A minibinder against 2-amino-4-hydroxy-6-hydroxymethyldihydropteridine diphosphokinase

The starting design is a helical minibinder of 77 residues, set against a largely loop-built surface of 2-amino-4-hydroxy-6-hydroxymethyldihydropteridine diphosphokinase, a folate biosynthesis enzyme, from Chloroflexota. All structures and binding effects described here are predicted by computation, and none has been measured.

Target sequence: MELMAVSSKVFVGVGSNLGDKSENIRLAINEIKKNSLLLKASGIYESFPLGFSTQPNFLNSVCELTTDLDPWGFLRRLMFIEESFGRTRTFVNAPREIDLDILLWGSMRINQPGLVIPHPRMESRGFVLGPLLELDPAIIHPHSCRPLIEVYNSLGKFDKPVRINVKTSCLGEED

Starting binder sequence: QLTAEEYRALVAALMDALSPEQLDRFIRVFEESGGDPEAVYELFKEFIGADDDDEETVALFHYFYQQLQEAVARRAQ

Here is the predicted structure of the unmutated complex.
Amino acid sequence: MELMAVSSKVFVGVGSNLGDKSENIRLAINEIKKNSLLLKASGIYESFPLGFSTQPNFLNSVCELTTDLDPWGFLRRLMFIEESFGRTRTFVNAPREIDLDILLWGSMRINQPGLVIPHPRMESRGFVLGPLLELDPAIIHPHSCRPLIEVYNSLGKFDKPVRINVKTSCLGEED
Amino acid sequence: QLTAEEYRALVAALMDALSPEQLDRFIRVFEESGGDPEAVYELFKEFIGADDDDEETVALFHYFYQQLQEAVARRAQ
Repeated sequence: MELMAVSSKVFVGVGSNLGDKSENIRLAINEIKKNSLLLKASGIYESFPLGFSTQPNFLNSVCELTTDLDPWGFLRRLMFIEESFGRTRTFVNAPREIDLDILLWGSMRINQPGLVIPHPRMESRGFVLGPLLELDPAIIHPHSCRPLIEVYNSLGKFDKPVRINVKTSCLGEED
Repeated sequence: QLTAEEYRALVAALMDALSPEQLDRFIRVFEESGGDPEAVYELFKEFIGADDDDEETVALFHYFYQQLQEAVARRAQ
């Protein structure tokens, strides 16, 4: 019976708006791999700037993985990774240099204090949907039952991020 | 796909190509619209001669808008 052997696909959003943003994303994905089997990672996406805001733009990626951890155990692992970036990377009281969010966990629906899956704001976030749909353009939201490609296409053009190429050394890097 | 730095270099050349009158027009549209990217984007399309919203034009605009934000900030000093 394959039912108990099939691991659910987990999608994790990875974002950074401080420091070396693309390096932060790469390092965070490497940390995630320690407790999971990474299946795919999207390219890097840059959000459009906000009007008169001077805040740095976010870079975002999404990774698709499986893990032996349950959702609460995996959440705690992601929180540990986020915290290590804040403590390791800066001496100021700045926001965390990396944001990690559980977006989807198979077709699971969880709504508990501190753990909400699907991520409650994912359908309005182009910086989530763009990279997610790069990995799997056929995803249907398990609660709204909407094809996420249709949700994404309904966003305004400036609510969608730009996919960018990230330069690596001549020794090579992912993406 | 271009890197962010490559987009910025292309936009730097575009910014340098603006006449003072053209730059003033972009700044006025930015300020009068409250930084509305749609308003600025229509003027941007006129400037570069684009008719549609292909992905490359929108991506180039992303970096142009960032440079315009800086120009608006410099004007306020």

The binder's fourth helix lies along the target from Glu46 to Gly51 and also reaches Val162. Its third helix rests on the target's Lys157 and Phe158, where binder residues Glu38 and Asp53 form salt bridges with the lysine. Its N-terminus runs beside target residues Arg163 and Asn165. This design is the initial lead, and each candidate is made from the current lead and compared with it.

The first candidate carries Gly35→Glu, in a binder loop where the glycine only grazes the target's Gly51 and Phe52. The modelled interface improves, and the candidate becomes the current lead. Glu35 makes no lasting contact with the target. Elsewhere, binder Tyr7 settles on target Val162 and binder Phe30 leaves Phe52. The effect is probably indirect, perhaps a small shift in how the binder sits.

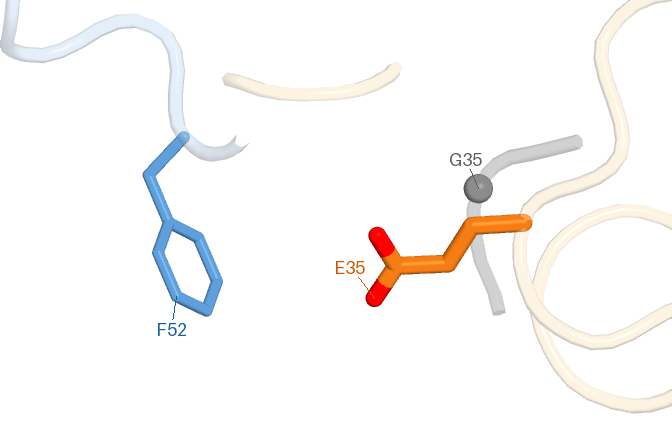
Gly35→Glu beside target Phe52, with the old residue in gray, the new side chain in orange and the target in blue. Only one of the repeated predictions is pictured each time, with dashes for its possible hydrogen bonds; a bond that most other predictions lack is treated as absent in the text.

Thr3→Leu alters the residue just before the binder's first helix, which rests against target Asn165. The candidate scores far below the lead. Leucine still reaches Asn165, but binder Gln1 loses its contact with that residue, Leu2 loses its backbone hydrogen bond to it, and Tyr7 leaves target Val162. Threonine often caps the start of a helix with its hydroxyl, so removing it may unsettle the whole terminus.

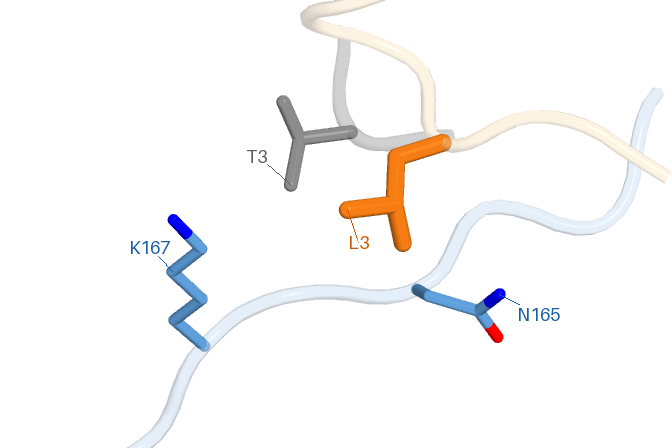
Thr3→Leu with target Asn165 and Lys167.

In the fourth helix, Val58→Ile enlarges a side chain that lies just at the edge of target Lys157 and Phe158. The prediction is essentially unchanged, and valine is kept. Isoleucine does make firmer contact with Lys157, but an extra methyl group against a flexible lysine seems to add little.

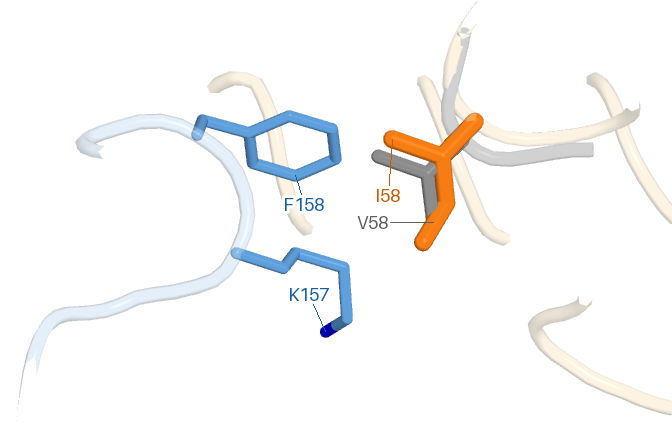
Val58→Ile with target Lys157 and Phe158.

The next candidate combines Tyr41→Met + Tyr65→Leu. In the lead, Tyr41 lies on target Lys157 and Phe158, and Tyr65 on target Phe48. The modelled interface deteriorates sharply, and the binder can no longer be placed reliably, so there are no new contacts to interpret. Losing aromatic rings from separate parts of the binding face may be too much, though the cost cannot be divided between the replacements.

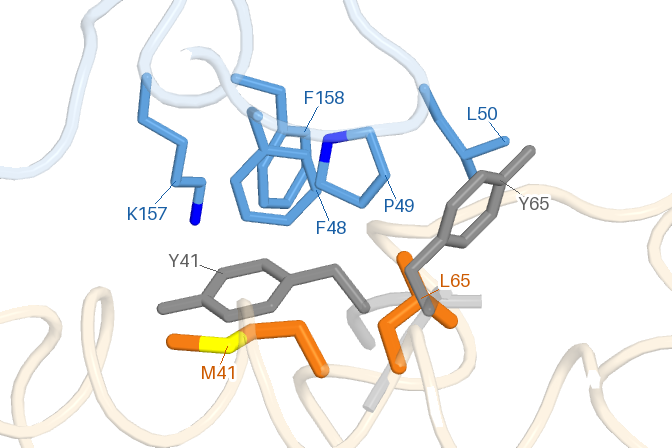
Tyr41→Met + Tyr65→Leu with target Phe48, Pro49, Leu50, Lys157 and Phe158.

Tyr41→Leu changes only the tyrosine that covers target Lys157 and Phe158. It comes out behind in the prediction. Leucine touches the same residues, which suggests that the quality of the fit matters. A flat ring can lie along a lysine's hydrocarbon chain and meet a phenylalanine more broadly than a short, branched side chain can.

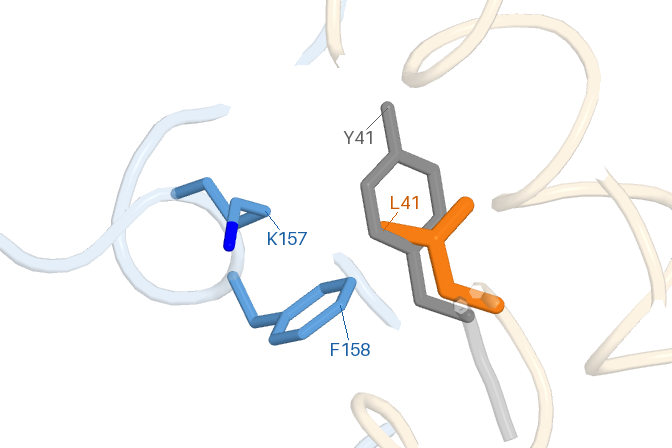
Tyr41→Leu with target Lys157 and Phe158.

Ala59→Val adds bulk where the fourth helix meets target Val162. This candidate falls far behind in the prediction. Valine keeps that contact, but the binder's Gln1 parts from Arg163, its Leu2 loses the backbone bond to Asn165, and its Tyr7 leaves Val162. The space probably fits little more than a methyl group, so that a branched side chain levers the neighboring segments apart.

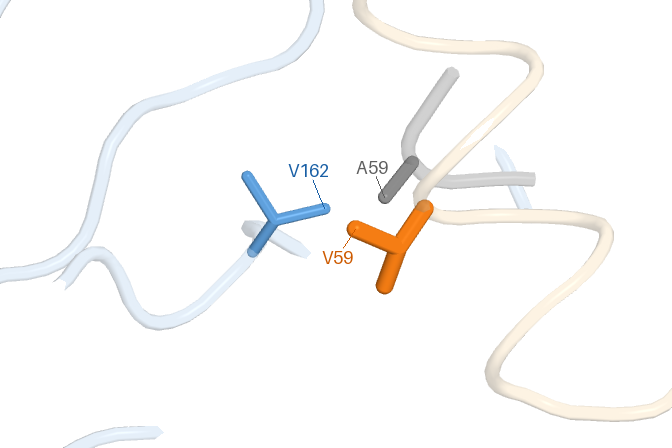
Ala59→Val with target Val162.

Pro37→Val replaces a third-helix residue that sits against target Phe48 and Phe158. The result scores far below the lead, with no dependable placement of the binder. Proline offers a compact ring to aromatic neighbors and restrains the backbone near the start of a helix. Valine is also nonpolar, but may reproduce neither property.

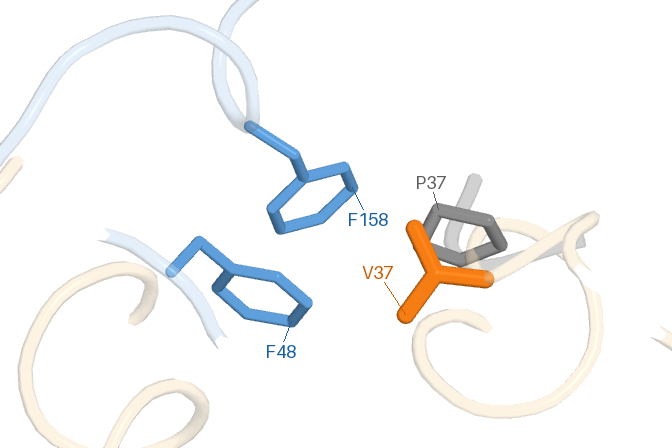
Pro37→Val with target Phe48 and Phe158.

Thr3→Ala shortens the side chain that rests on target Asn165. The modelled interface deteriorates badly. Alanine hardly reaches Asn165, binder Gln1 loses it, and Tyr7 leaves target Val162, although binder Ala4 picks up target Ile164. Since a smaller residue fares as poorly as a larger one, a specific role for threonine, such as capping the helix, is more plausible than simple crowding.

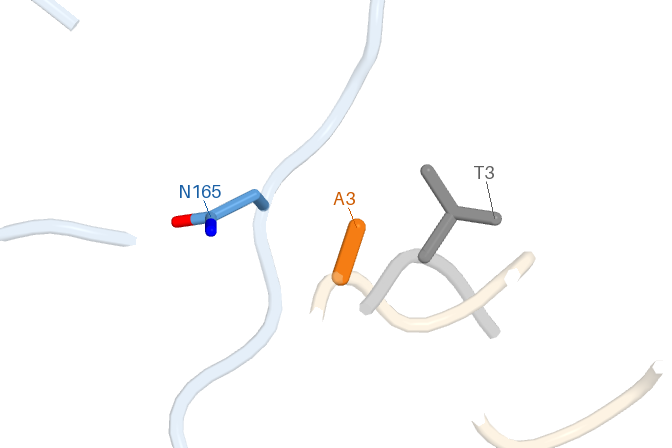
Thr3→Ala with target Asn165.

Next door, Leu2→Gln makes polar a residue whose backbone is hydrogen bonded to the backbone of target Asn165. The candidate scores below the lead. The bond survives, while the distant binder residue Glu38 loses contact with target Phe158. The leucine side chain may help seat the terminus, but the contacts do not clearly explain the decline.

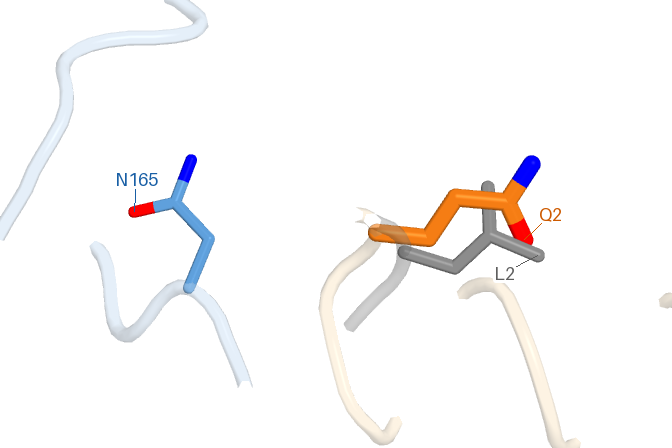
Leu2→Gln with target Asn165.

Tyr65→Pro puts a proline in the fourth helix, in place of a ring that leans on target Phe48. The candidate comes out about level in the prediction and is not adopted. Pro65 meets target Phe52, as do binder Phe30 and Val40, and Val58 gains target Lys157. Meanwhile, binder Pro37 and Phe61 leave Phe48, and Gln66 leaves Pro49. Proline usually disturbs a helix, but here the gains appear to offset the losses.

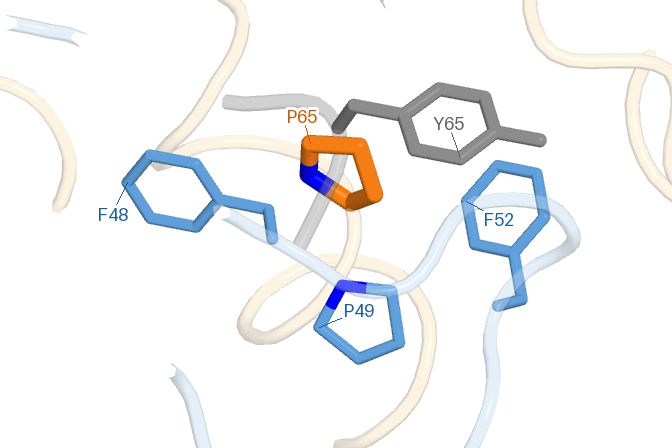
Tyr65→Pro with target Phe48, Pro49 and Phe52.

Another pairing is His62→Trp + Ala76→Arg. His62 touches target Phe48, Pro161 and Val162, whereas Ala76, near the binder's C-terminus, has no regular partner. The modelled interface improves, and both replacements enter the current lead. Trp62 spans target Phe48, Leu50 and Phe158, while Arg76 makes no persistent contact. Binder Val58 gains Lys157 and Phe158, and Tyr63 gains Phe48 as Pro37, Phe61 and Tyr65 give it up. A large indole ring suits this hydrophobic cluster and is the likelier cause, although neither replacement is tested alone.

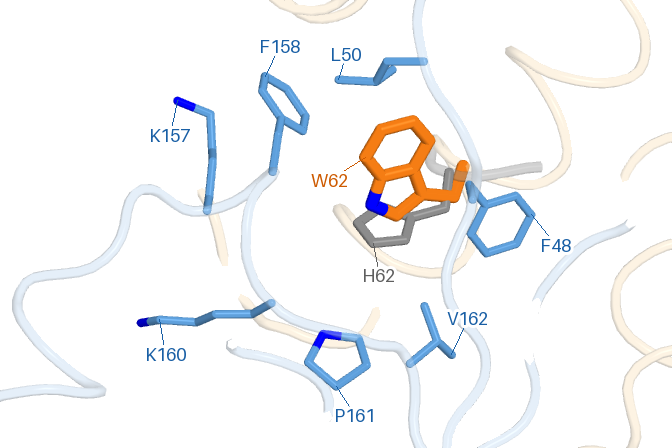
His62→Trp with target Phe48, Leu50, Phe158, Val162 and nearby residues.

Leu2→Pro returns to the residue that pairs its backbone with target Asn165. It comes out behind the new lead in the prediction. The hydrogen bond again persists, presumably through the binder's carbonyl, while binder Pro37 loses target Leu50. As with glutamine, keeping the bond is not enough, and the contacts leave leucine's advantage unexplained.

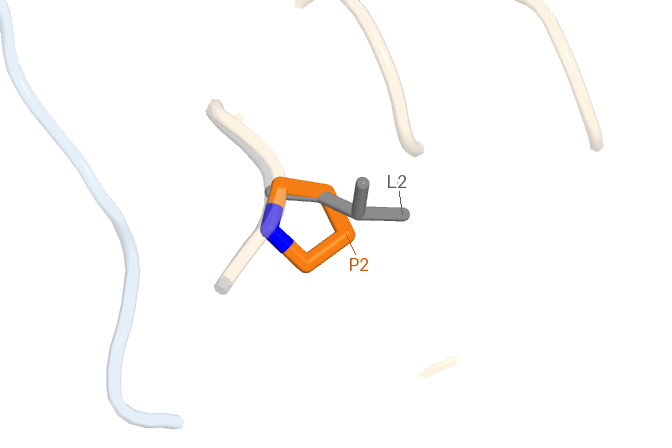
Leu2→Pro, with no target residue near enough to be drawn.

With Thr3→His, an imidazole ring takes the place of the threonine against target Asn165. The candidate scores well below the lead, by a large margin. Histidine spreads over target Arg163, Ile164 and Asn165, but binder Gln1 leaves Arg163 and the Leu2 backbone bond disappears. Wider contact at this position apparently cannot make up for the terminal geometry that threonine supports.

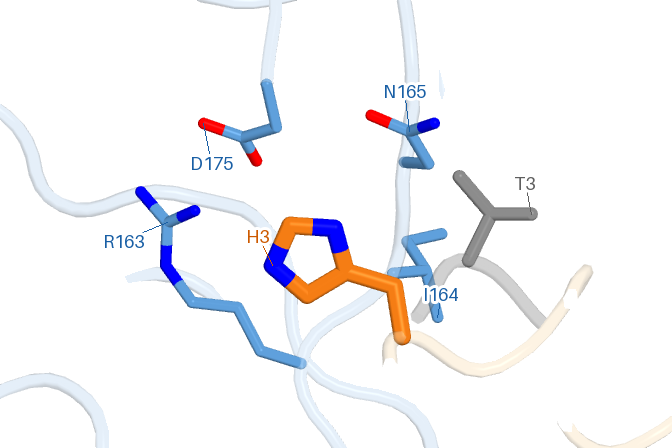
Thr3→His with target Arg163, Ile164, Asn165 and Asp175, the old binder superimposed on the new pose.

Glu35→Gly restores the original loop residue, removing a glutamate that only brushes target Gly51 and Phe52. This candidate comes out ahead in the prediction and becomes the current lead. Glycine itself scarcely meets Gly51, but binder Phe30 now lies on Gly51 and Phe52, and Trp62 extends to target Val162. Binder Tyr7 loses Val162, and Val58 loses Lys157. A flexible glycine may let Phe30 approach the target loop. Glutamate was favored before Trp62 and Arg76 arrived, so the preference seems to depend on the rest of the design.

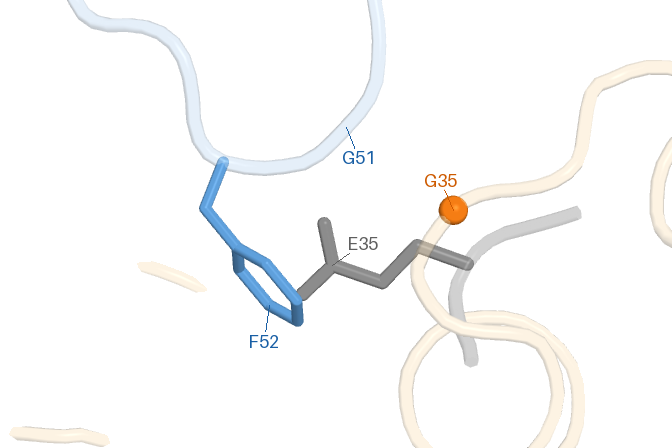
Glu35→Gly with target Gly51 and Phe52.

Glu5→Arg reverses a charge on the first helix, at a position with no consistent target contact. The modelled interface neither improves nor deteriorates appreciably, and Glu5 stays. Arginine forms a salt bridge with target Glu173, while the one between binder Arg8 and target Glu46 is lost. The exchange of ion pairs may simply cancel out.

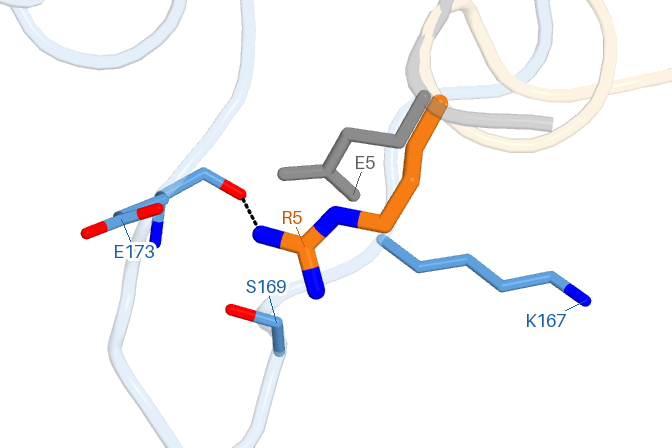
Glu5→Arg with target Lys167, Ser169 and Glu173.

On the second helix, Glu31→Ala trims a side chain that skims target Phe52. It scores about the same as the lead, which is retained. Alanine is just as marginal a neighbor of Phe52, suggesting that this position contributes little to the interface.

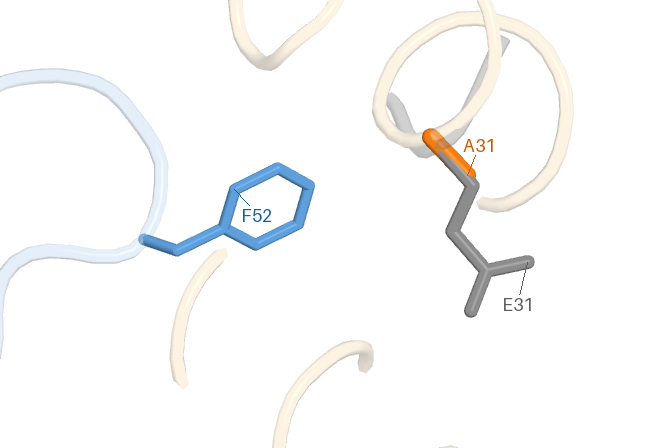
Glu31→Ala with target Phe52.

Gln1→Tyr + Tyr65→Ile alters opposite ends of the interface. Gln1 touches target Arg163 and Asn165, while Tyr65 now rests on target Leu50 and hydrogen bonds to the backbone of Gly51. The modelled interface deteriorates. Tyr1 contacts Arg163 and Ile164 and makes a backbone hydrogen bond to Asn165, and binder Tyr7 regains Val162. Ile65, however, has no stable partner, binder Phe30 leaves Gly51, and Gln69 loses its bond to the Pro49 backbone. A looser hold on this target loop is a plausible cause, but the replacements are not separated.

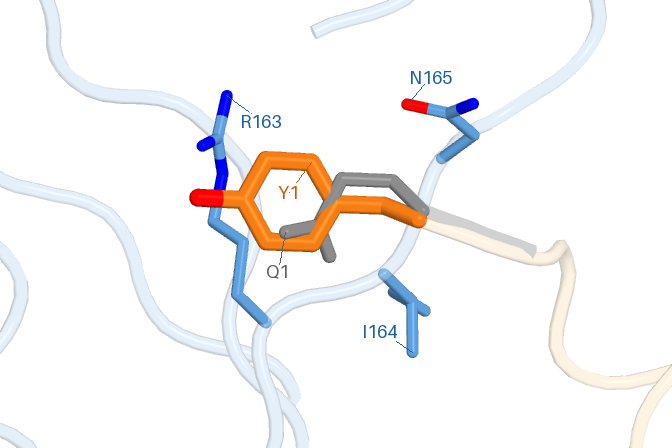
Gln1→Tyr with target Arg163, Ile164 and Asn165.

Trp62→Leu + Arg76→Leu places leucines on the fourth helix. Trp62 covers target Phe48, Leu50, Phe158 and Val162, and in this lead Arg76 lies against Phe52. The pair comes out behind in the prediction. Leu62 keeps its other partners but misses Val162, which binder Tyr7 takes up, and Leu76 has no lasting contact. Binder Phe30 leaves Gly51, Gln69 loses its bond to Pro49, and Val72 leaves Phe52. Both leucines have less reach than the residues they replace, and either could account for the decline.

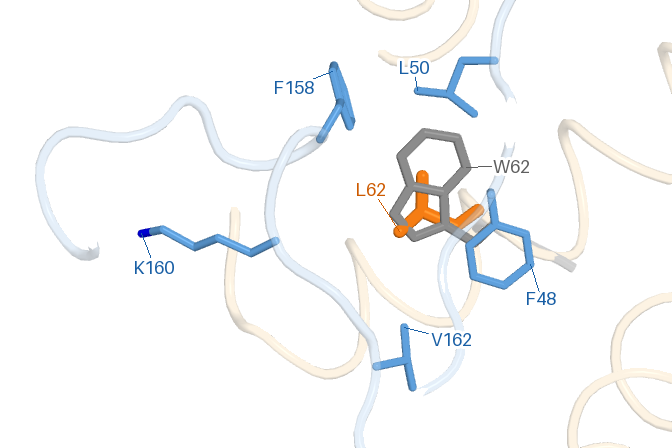
Trp62→Leu with target Phe48, Leu50, Phe158, Lys160 and Val162.

The best design overall is the lead obtained on restoring Gly35. It differs from the start only by His62→Trp + Ala76→Arg, yet it scores far above the starting design, and its interface is predicted with confidence.

Final binder sequence: QLTAEEYRALVAALMDALSPEQLDRFIRVFEESGGDPEAVYELFKEFIGADDDDEETVALFWYFYQQLQEAVARRRQ

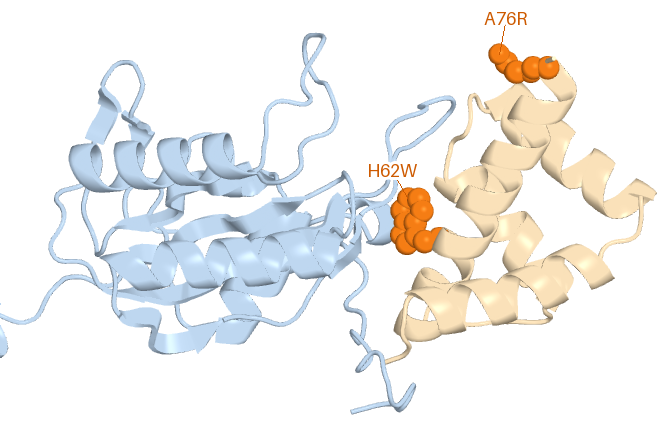
The final complex, with the target in pale blue, the binder in pale orange and the side chains that differ from the start as orange spheres.

For this target, the predictions favor a binder that covers the hydrophobic cluster of Phe48, Leu50, Phe158 and Val162. Tryptophan at binder position 62 spans it, though its benefit is seen only together with Arg76. Around it, the predictions prefer the compact ring of Pro37, an aromatic Tyr41 over the target's Lys157 and Phe158, and a small Ala59 against Val162. At the N-terminus, they favor Leu2 and especially Thr3, with the binder's backbone paired to target Asn165.

Polar contacts border this core in the best model. Binder Glu38 and Asp53 pair with target Lys157, Arg8 and Tyr63 engage Glu46, and Gln66 bonds to Asn57. Tyr65 and Gln69 hydrogen bond to the backbone of the target's Pro49 to Gly51 loop, while Phe30, Val72 and Arg76 rest on Phe52. Glycine is preferred at binder position 35 in this setting, and positions 5, 31 and 58 tolerate the replacements tried without gaining from them. The predictions argue against replacing Thr3 or Pro37, adding bulk at position 59, trading Tyr41 for an aliphatic side chain, and winning a local contact at the expense of those around it.